# Side-chain choices in a minibinder for elongation factor P

The target was elongation factor P from Streptococcus pyogenes serotype M5.

Target sequence: MIEASKLKAGMTFEAEGKLIRVLEASHHKPGKGNTIMRMKLRDVRTGSTFDTTYRPDEKFEQAIIETVPAQYLYKMDDTAYFMNTDTYDQYEIPVANVEQELLYILENSDVKIQFYGSEVIGVTVPTTVELTVAETQPSIKGATVTGSGKPATLETGLVVNVPDFIEAGQKLIINTAEGTYVSRA

Starting binder: SEREERRRRLERMLSNVEMIDRMLKPAKRALKKELREVKRRLKTAGGEERRELRIKRMRIKELLRGANQNLRIFKMLMEELRRQLREL

Here is the predicted structure of the unmutated complex.
Amino acid sequence: MIEASKLKAGMTFEAEGKLIRVLEASHHKPGKGNTIMRMKLRDVRTGSTFDTTYRPDEKFEQAIIETVPAQYLYKMDDTAYFMNTDTYDQYEIPVANVEQELLYILENSDVKIQFYGSEVIGVTVPTTVELTVAETQPSIKGATVTGSGKPATLETGLVVNVPDFIEAGQKLIINTAEGTYVSRA
Amino acid sequence: SEREERRRRLERMLSNVEMIDRMLKPAKRALKKELREVKRRLKTAGGEERRELRIKRMRIKELLRGANQNLRIFKMLMEELRRQLREL
């Protein structure tokens, strides 16, 4: 059991059958009132974020999340296959559970997999990745500084907005947290 | 014993890699077959079908590159694990 006053960003706890990750935690002392804990939280399984408050002495069961290093191998049918890079154990994860992550990685890419017991609760892709443009509109000479860019479909199916000078076949650096173009590779 | 525990760990790791290697080879063959079909269809495709086939060809080529890299890595891993088992 852990008190709310001890919760910090990055910790995970169980509440009401939900697995909750702390995004932000701060103390707030209103005027003459008792201190309260302000929390920005995320339901790990749904991805929903919400704000709430707790009393500092409110207690929760801390959830132990194991993170393992892994490599994405391939997908076949509706299953994505990963290998633990320390033990070579194989993990089978339904594609439906990692659809977004697969937009950012190629086979052989390093990832981290988060487990709660035997349940996969997350796959973390690298902060930036290199992906090749599969298709985009050809560059338009003279169309320039006022343009808002154009969509590009990358080799994984990810669609990002890119500057007008980007052409198919070019490699791009992508910010995976935001799903955005950073630069040419 | 410590040696026996190490032997069991190495045997598990080798078995894991061997299983993944066995599964990857037929997956690679299926990708090669699909790539040949896409290339064949591209000879006569136009318009939107041609666009879609070019994207598919690119993706299959990347999957094959990844599969080949994995097979090289797994071969090296299996050789090293077998070497360590012989030296126990």

All structures and binding outcomes here were computed, with no experimental measurements behind them.

## Around target Leu73, Asp89 and Glu155

Step 1 changed binder Asn70 to Gln and Phe74 to Pro. Set against the template (the best design so far, here the start), its predicted binding was inferior. Asn70 had hydrogen-bonded to target Asn108, and Phe74 had rested against target Leu73 and Met83. The variant could not be placed reliably. Proline may have disrupted helix 2, but neither mutation was tested alone.

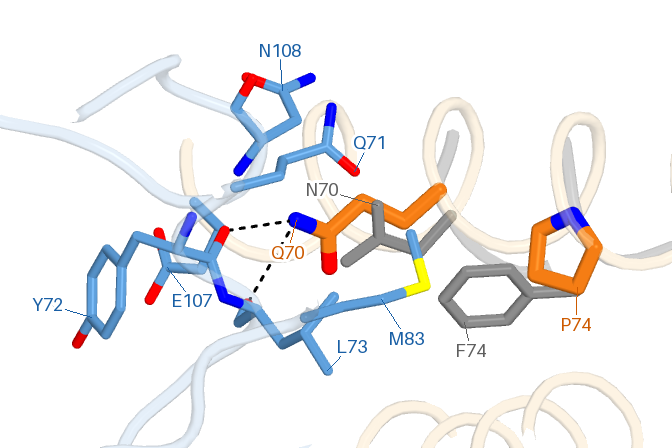
Asn70 to Gln and Phe74 to Pro near target Leu73, Met83 and Asn108, with old side chains gray, new ones orange and target residues blue. These views use one predicted model apiece and draw its polar contacts as dashes; the discussion ignores those that don't recur across predictions.

In step 2, binder Glu62 to Lys likely lost to the template on binding. Glu62 had sat against target Glu155, so reversing its charge might have been expected to help. No dependable model of the complex emerged, leaving the loss unexplained.

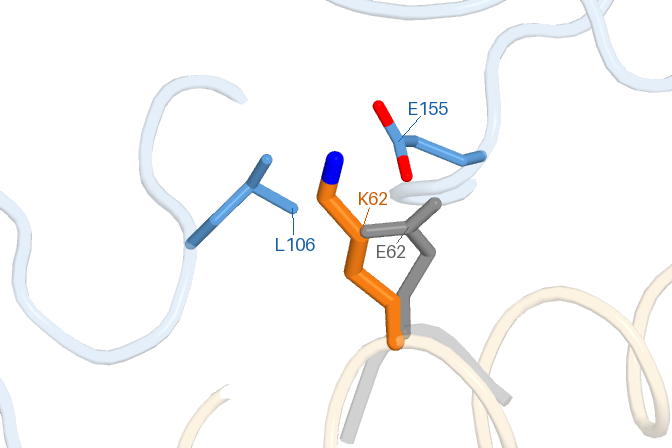
Glu62 to Lys beside target Leu106 and Glu155.

Step 3 changed binder Asn16 to Tyr, and the modelled interaction lost much of its strength. From helix 1, Asn16 had touched target Tyr88 and hydrogen-bonded to target Asp89. The variant's placement was uncertain, but a bulky ring probably could not reproduce the small amide's geometry.

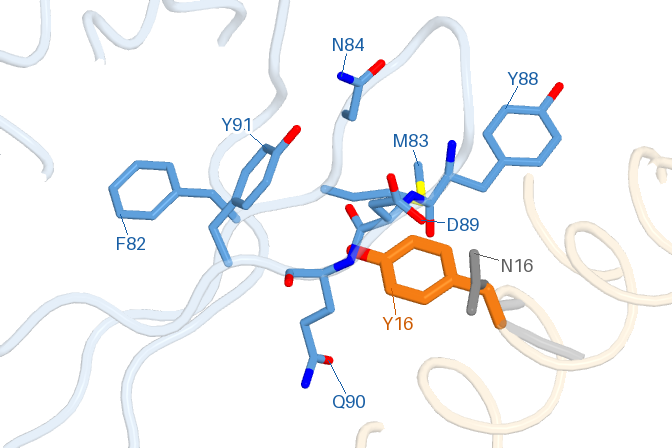
Asn16 to Tyr, overlaid on the template's pose, near target Tyr88 and Asp89.

Step 4, binder Asn16 to Lys with Phe74 to Val, was predicted to make it bind worse. No reliable pose showed whether lysine reached target Asp89, or valine reached target Leu73 and Met83. Either mutation could have been responsible.

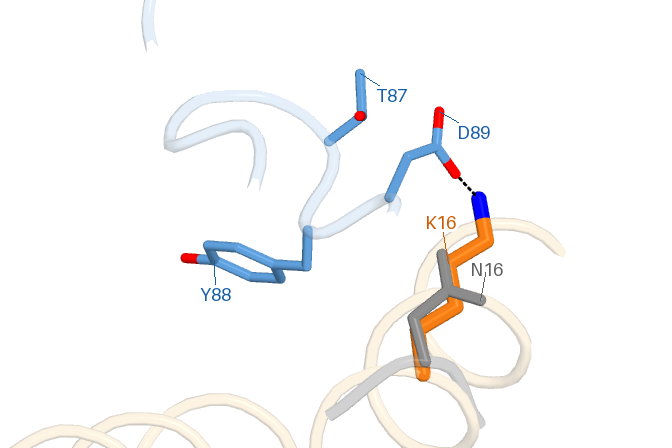
Asn16 to Lys beside target Thr87, Tyr88 and Asp89.

## Helix 2 along target Ala134 and Glu107

With Met58 to Val in step 5, the binder likely ranked alongside the template. Valine kept methionine's contact with target Ala134 and gave up the one with target Glu155, apparently at little cost. The starting design remained the template.

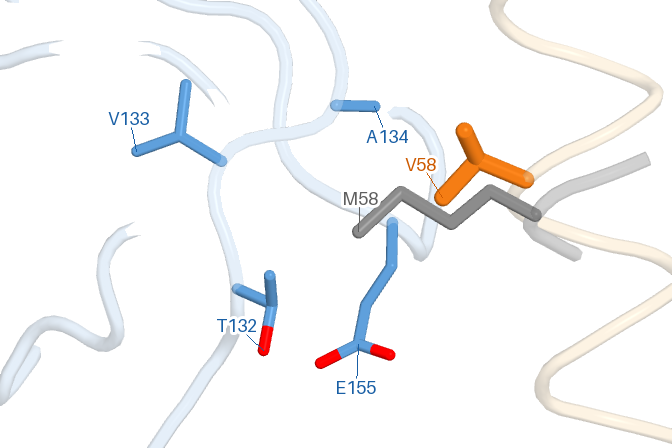
Met58 to Val near target Ala134 and Glu155.

Step 6 combined binder Met58 to Val with Leu63 to Arg, and predicted affinity climbed sharply. Leu63 had merely leaned on target Glu107. Arginine kept that contact, formed a salt bridge with the acid and hydrogen-bonded to the backbone of target Lys75, although binder Arg59 now lay near that lysine's like charge. Since Val58 alone had been neutral, the gain probably came from giving the carboxylate a charged partner. This variant became the template.

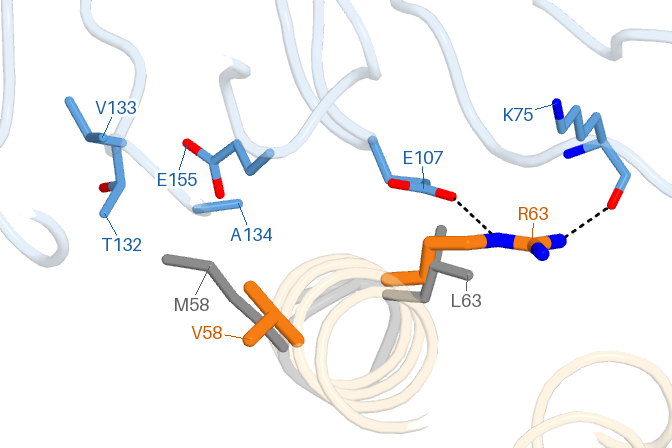
Met58 to Val and Leu63 to Arg near target Lys75, Glu107 and Ala134.

## Around target Tyr88, Tyr74 and Glu135

Step 7 changed binder Met13 and Gln69 both to Ser, and computed binding was indistinguishable from the template's. Ser13 still touched target Tyr88. Gln69 had only grazed target Asn108, whereas Ser69 hydrogen-bonded to it, as did binder Asn70. The added bonds brought no evident net benefit, and neither mutation was kept.

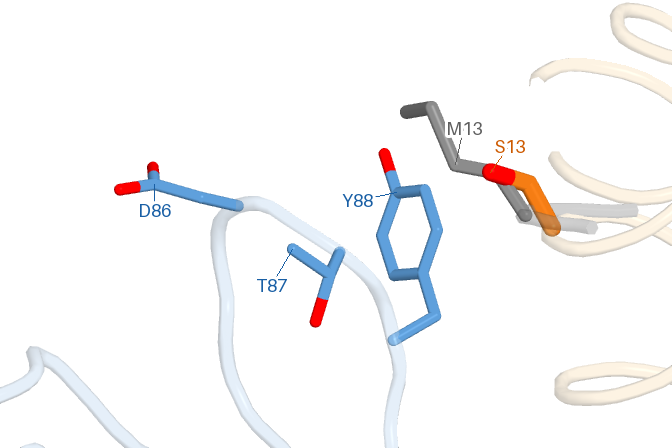
Met13 to Ser near target Asp86, Thr87 and Tyr88.

In step 8, binder Ala27 to Met likely tied on binding. Both side chains met target Tyr74, suggesting that a methyl group was enough. Binder Arg59 no longer lay close to target Lys75, but the template was retained.

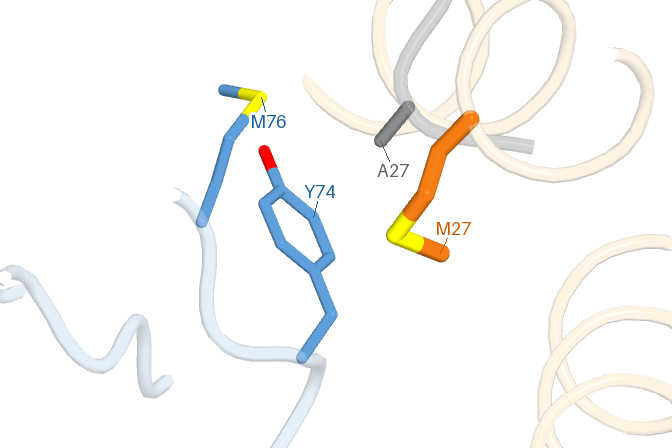
Ala27 to Met beside target Tyr74 and Met76.

Step 9 paired binder Gln69 to Met with Leu77 to Gln, and the modelled interaction weakened greatly. Position 69 still only brushed target Asn108. Leu77 had packed against target Tyr88, while glutamine scarcely reached that ring or target Met83. Lost hydrophobic packing was a plausible cause, though not isolated, and a new hydrogen bond from binder Asn16 to the Tyr88 backbone did not compensate.

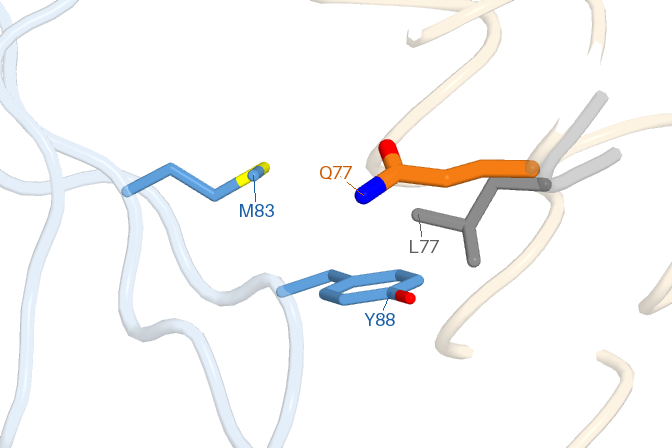
Leu77 to Gln near target Met83 and Tyr88.

Step 10, binder Met23 to Val with Arg51 to Asn, was predicted to make it bind worse. Position 23 switched from target Tyr81 to target Tyr74. Arg51 had formed a salt bridge with target Glu135, which the short, neutral asparagine hardly reached. Losing that charge pair may have mattered, as may the shifted packing.

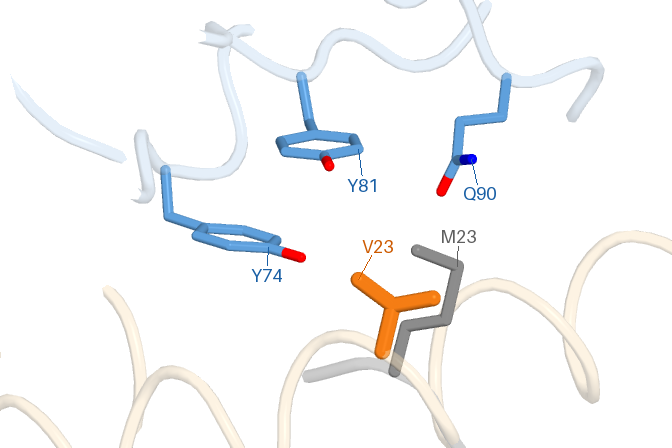
Met23 to Val near target Tyr74 and Tyr81.

With Ile20 to Ser and Phe74 to Trp in step 11, the binder likely ranked below the template. Ile20 had nestled against target Leu73, Met83 and Gln90, whereas serine offered just a hydrogen bond to Gln90. Trp74 kept phenylalanine's partners, Leu73 and Met83. This nonpolar patch may have been a poor match for the hydroxyl, the larger ring or both.

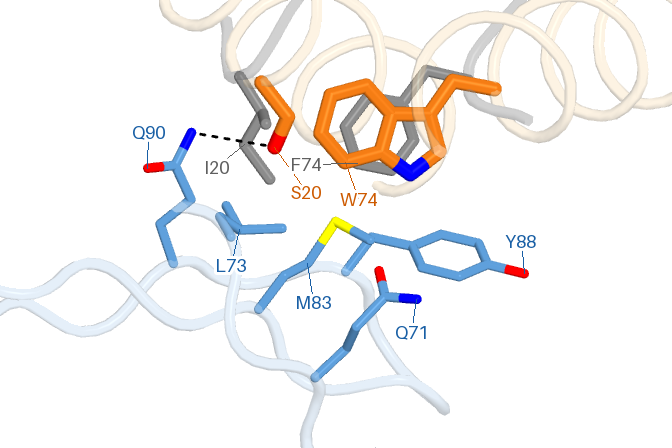
Ile20 to Ser and Phe74 to Trp near target Leu73, Met83 and Gln90.

Step 12 changed binder Arg51 to Phe and Leu77 to Met, and predicted affinity slipped. Phe51 touched target Glu135 but could not form the salt bridge, while Met77 kept target Tyr88 and added target Met83. As in step 10, the missing charge was a reasonable suspect, though a second mutation again clouded the comparison.

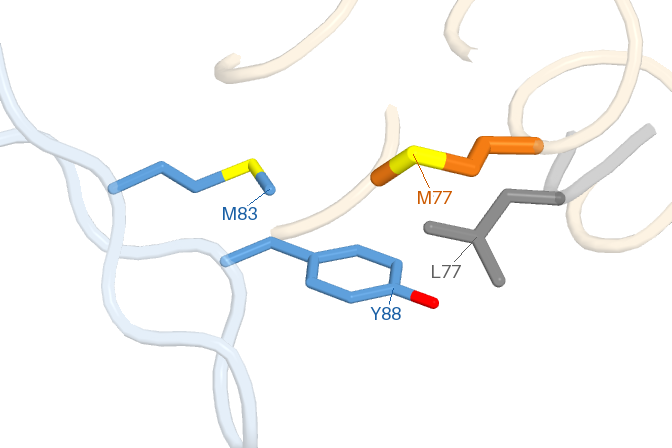
Leu77 to Met beside target Met83 and Tyr88.

Step 13 set binder Gln69 to Thr with Phe74 to Trp against the template, and computed binding was far inferior. Position 69 remained marginal at target Asn108, and Trp74 still met target Leu73 and Met83, but binder Ile20 lost contact with target Gln90. The larger ring may have nudged the helices, although these modest changes did not explain so large a drop.

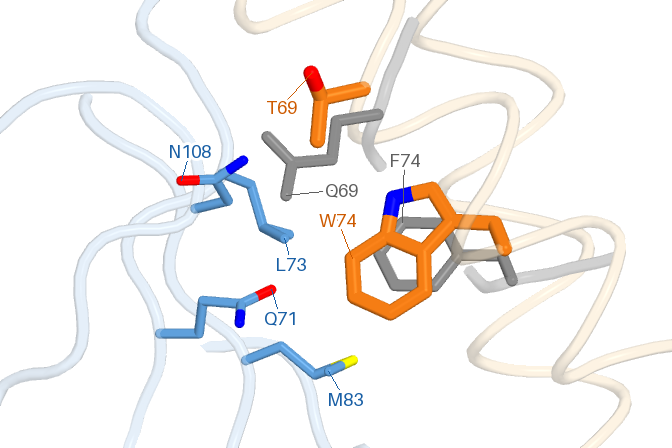
Gln69 to Thr and Phe74 to Trp near target Leu73, Met83 and Asn108.

In step 14, binder Asn16 to Met with Ile55 to Gln likely lost heavily on binding. In the template, Asn16 hydrogen-bonded to target Asp89 and the backbone of target Thr87, and Ile55 lay against target Glu135. The variant had no trustworthy pose. Methionine's inability to make those bonds fitted the earlier losses at position 16, though Gln55 may have contributed.

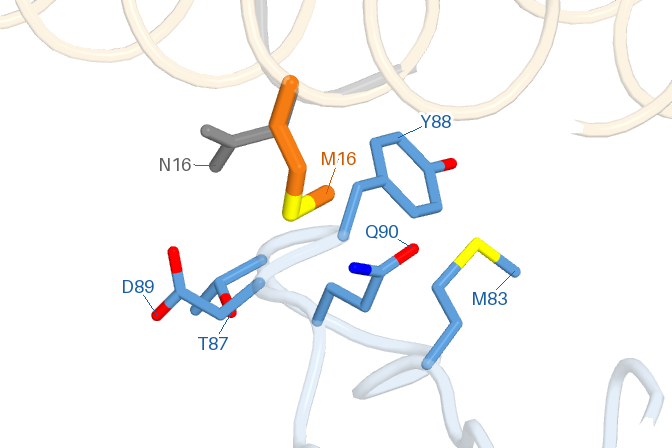
Asn16 to Met, overlaid on the template's pose, near target Thr87, Tyr88 and Asp89.

## The target's Leu73 to Met76 strand and Glu155 loop

Step 15 changed binder Leu24 to Gln, and the modelled interaction gained strength. Both residues packed against target Tyr74, while binder Met23 lost contact with target Tyr81. An amide might suit a partly polar tyrosine surface, but the contacts offered no clear explanation. Gln24 joined the template.

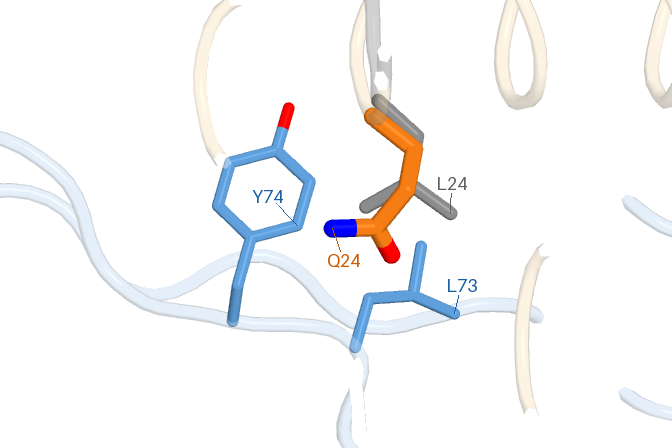
Leu24 to Gln beside target Leu73 and Tyr74.

Step 16, binder Ile20 to Ala with Glu62 to Ser, was predicted to make it bind better. Alanine largely withdrew from target Leu73, Met83 and Gln90. Serine replaced the like-charge pairing with target Glu155 by a hydrogen bond and also touched target Leu106. Elsewhere, binder Gln24 gained a hydrogen bond to the backbone of target Leu73, and binder Arg63 lost its bond to target Lys75.

Relief of repulsion may have helped, but the lysine result in step 2 suggested that size mattered too. Ala20 may also have let helix 1 settle differently. Both mutations were carried forward, their effects unseparated.

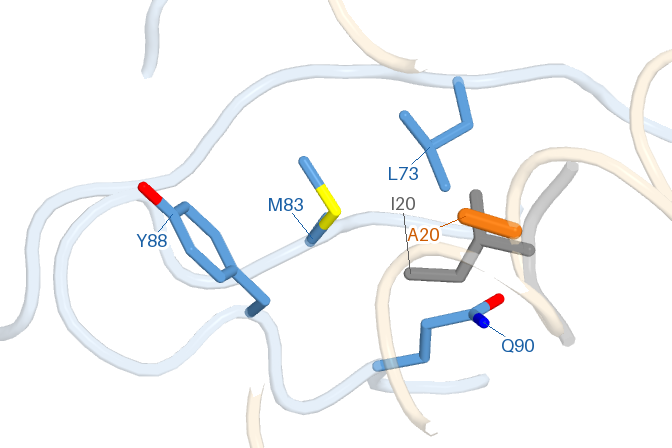
Ile20 to Ala near target Leu73, Met83 and Gln90.

With Ala27 to Lys and Gln69 to Phe in step 17, the binder likely ranked below the template. Position 27 traded packing on target Tyr74 for a hydrogen bond to the backbone of target Lys75, while position 69 stayed against target Asn108. Other backbone bonds appeared, but binder Gln24 lost its bond to target Leu73 and binder Ser62 left target Leu106, perhaps an unfavorable exchange overall.

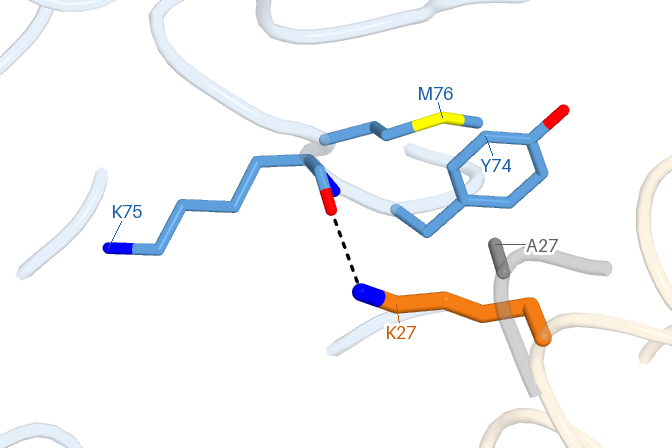
Ala27 to Lys near target Tyr74, Lys75 and Met76.

Step 18 changed binder Pro26 to Leu, and predicted affinity was preserved. Proline had only skimmed target Met76, and leucine found no consistent partner. Although leucine generally suits a helix better, this position seemed peripheral to binding, and the mutation was not kept.

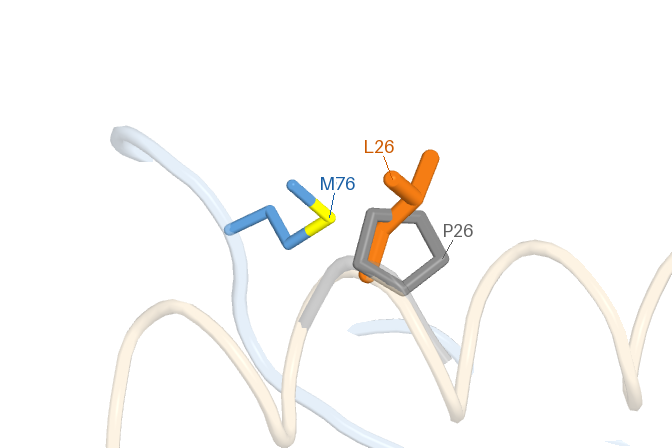
Pro26 to Leu near target Met76.

## The interface as a whole

The best design came from step 16 and ranked far above the start in predicted binding. It carried Ile20 to Ala, Leu24 to Gln, Met58 to Val, Glu62 to Ser and Leu63 to Arg.

Final binder: SEREERRRRLERMLSNVEMADRMQKPAKRALKKELREVKRRLKTAGGEERRELRIKRVRIKSRLRGANQNLRIFKMLMEELRRQLREL

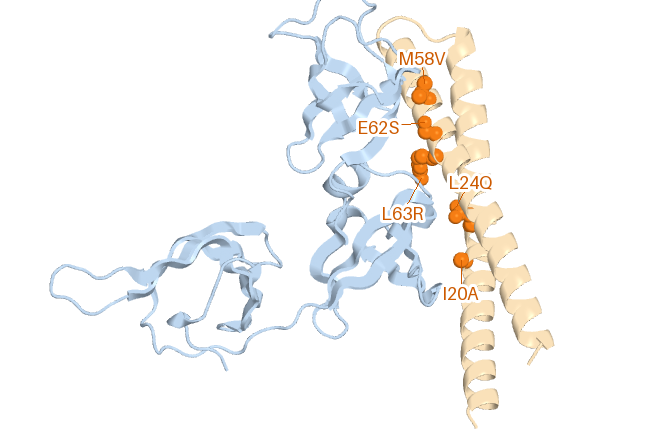
The final complex, with the target pale blue, the binder pale orange and side chains that differ from the start as orange spheres.

Along the target's acidic residues, the predictions favored arginine at binder position 63 facing target Glu107, the best-supported gain. More tentatively, they favored binder Arg51 facing target Glu135 and a small polar residue at position 62 beside target Glu155.

On the neighboring surface, they favored keeping binder Phe74 against target Leu73 and Met83, binder Leu77 against target Tyr88, and the compact amide of binder Asn16 at target Thr87 and Asp89. Glutamine was preferred to leucine at binder position 24 beside target Tyr74, and alanine sufficed at position 20 when paired with Ser62. Binder positions 13, 26 and 58 tolerated the substitutions tried.

The predictions argued against replacing binder Asn16 or putting lysine at position 62. On evidence from paired mutations only, they also discouraged replacing Phe74, removing the charge at 51 or making 77 polar.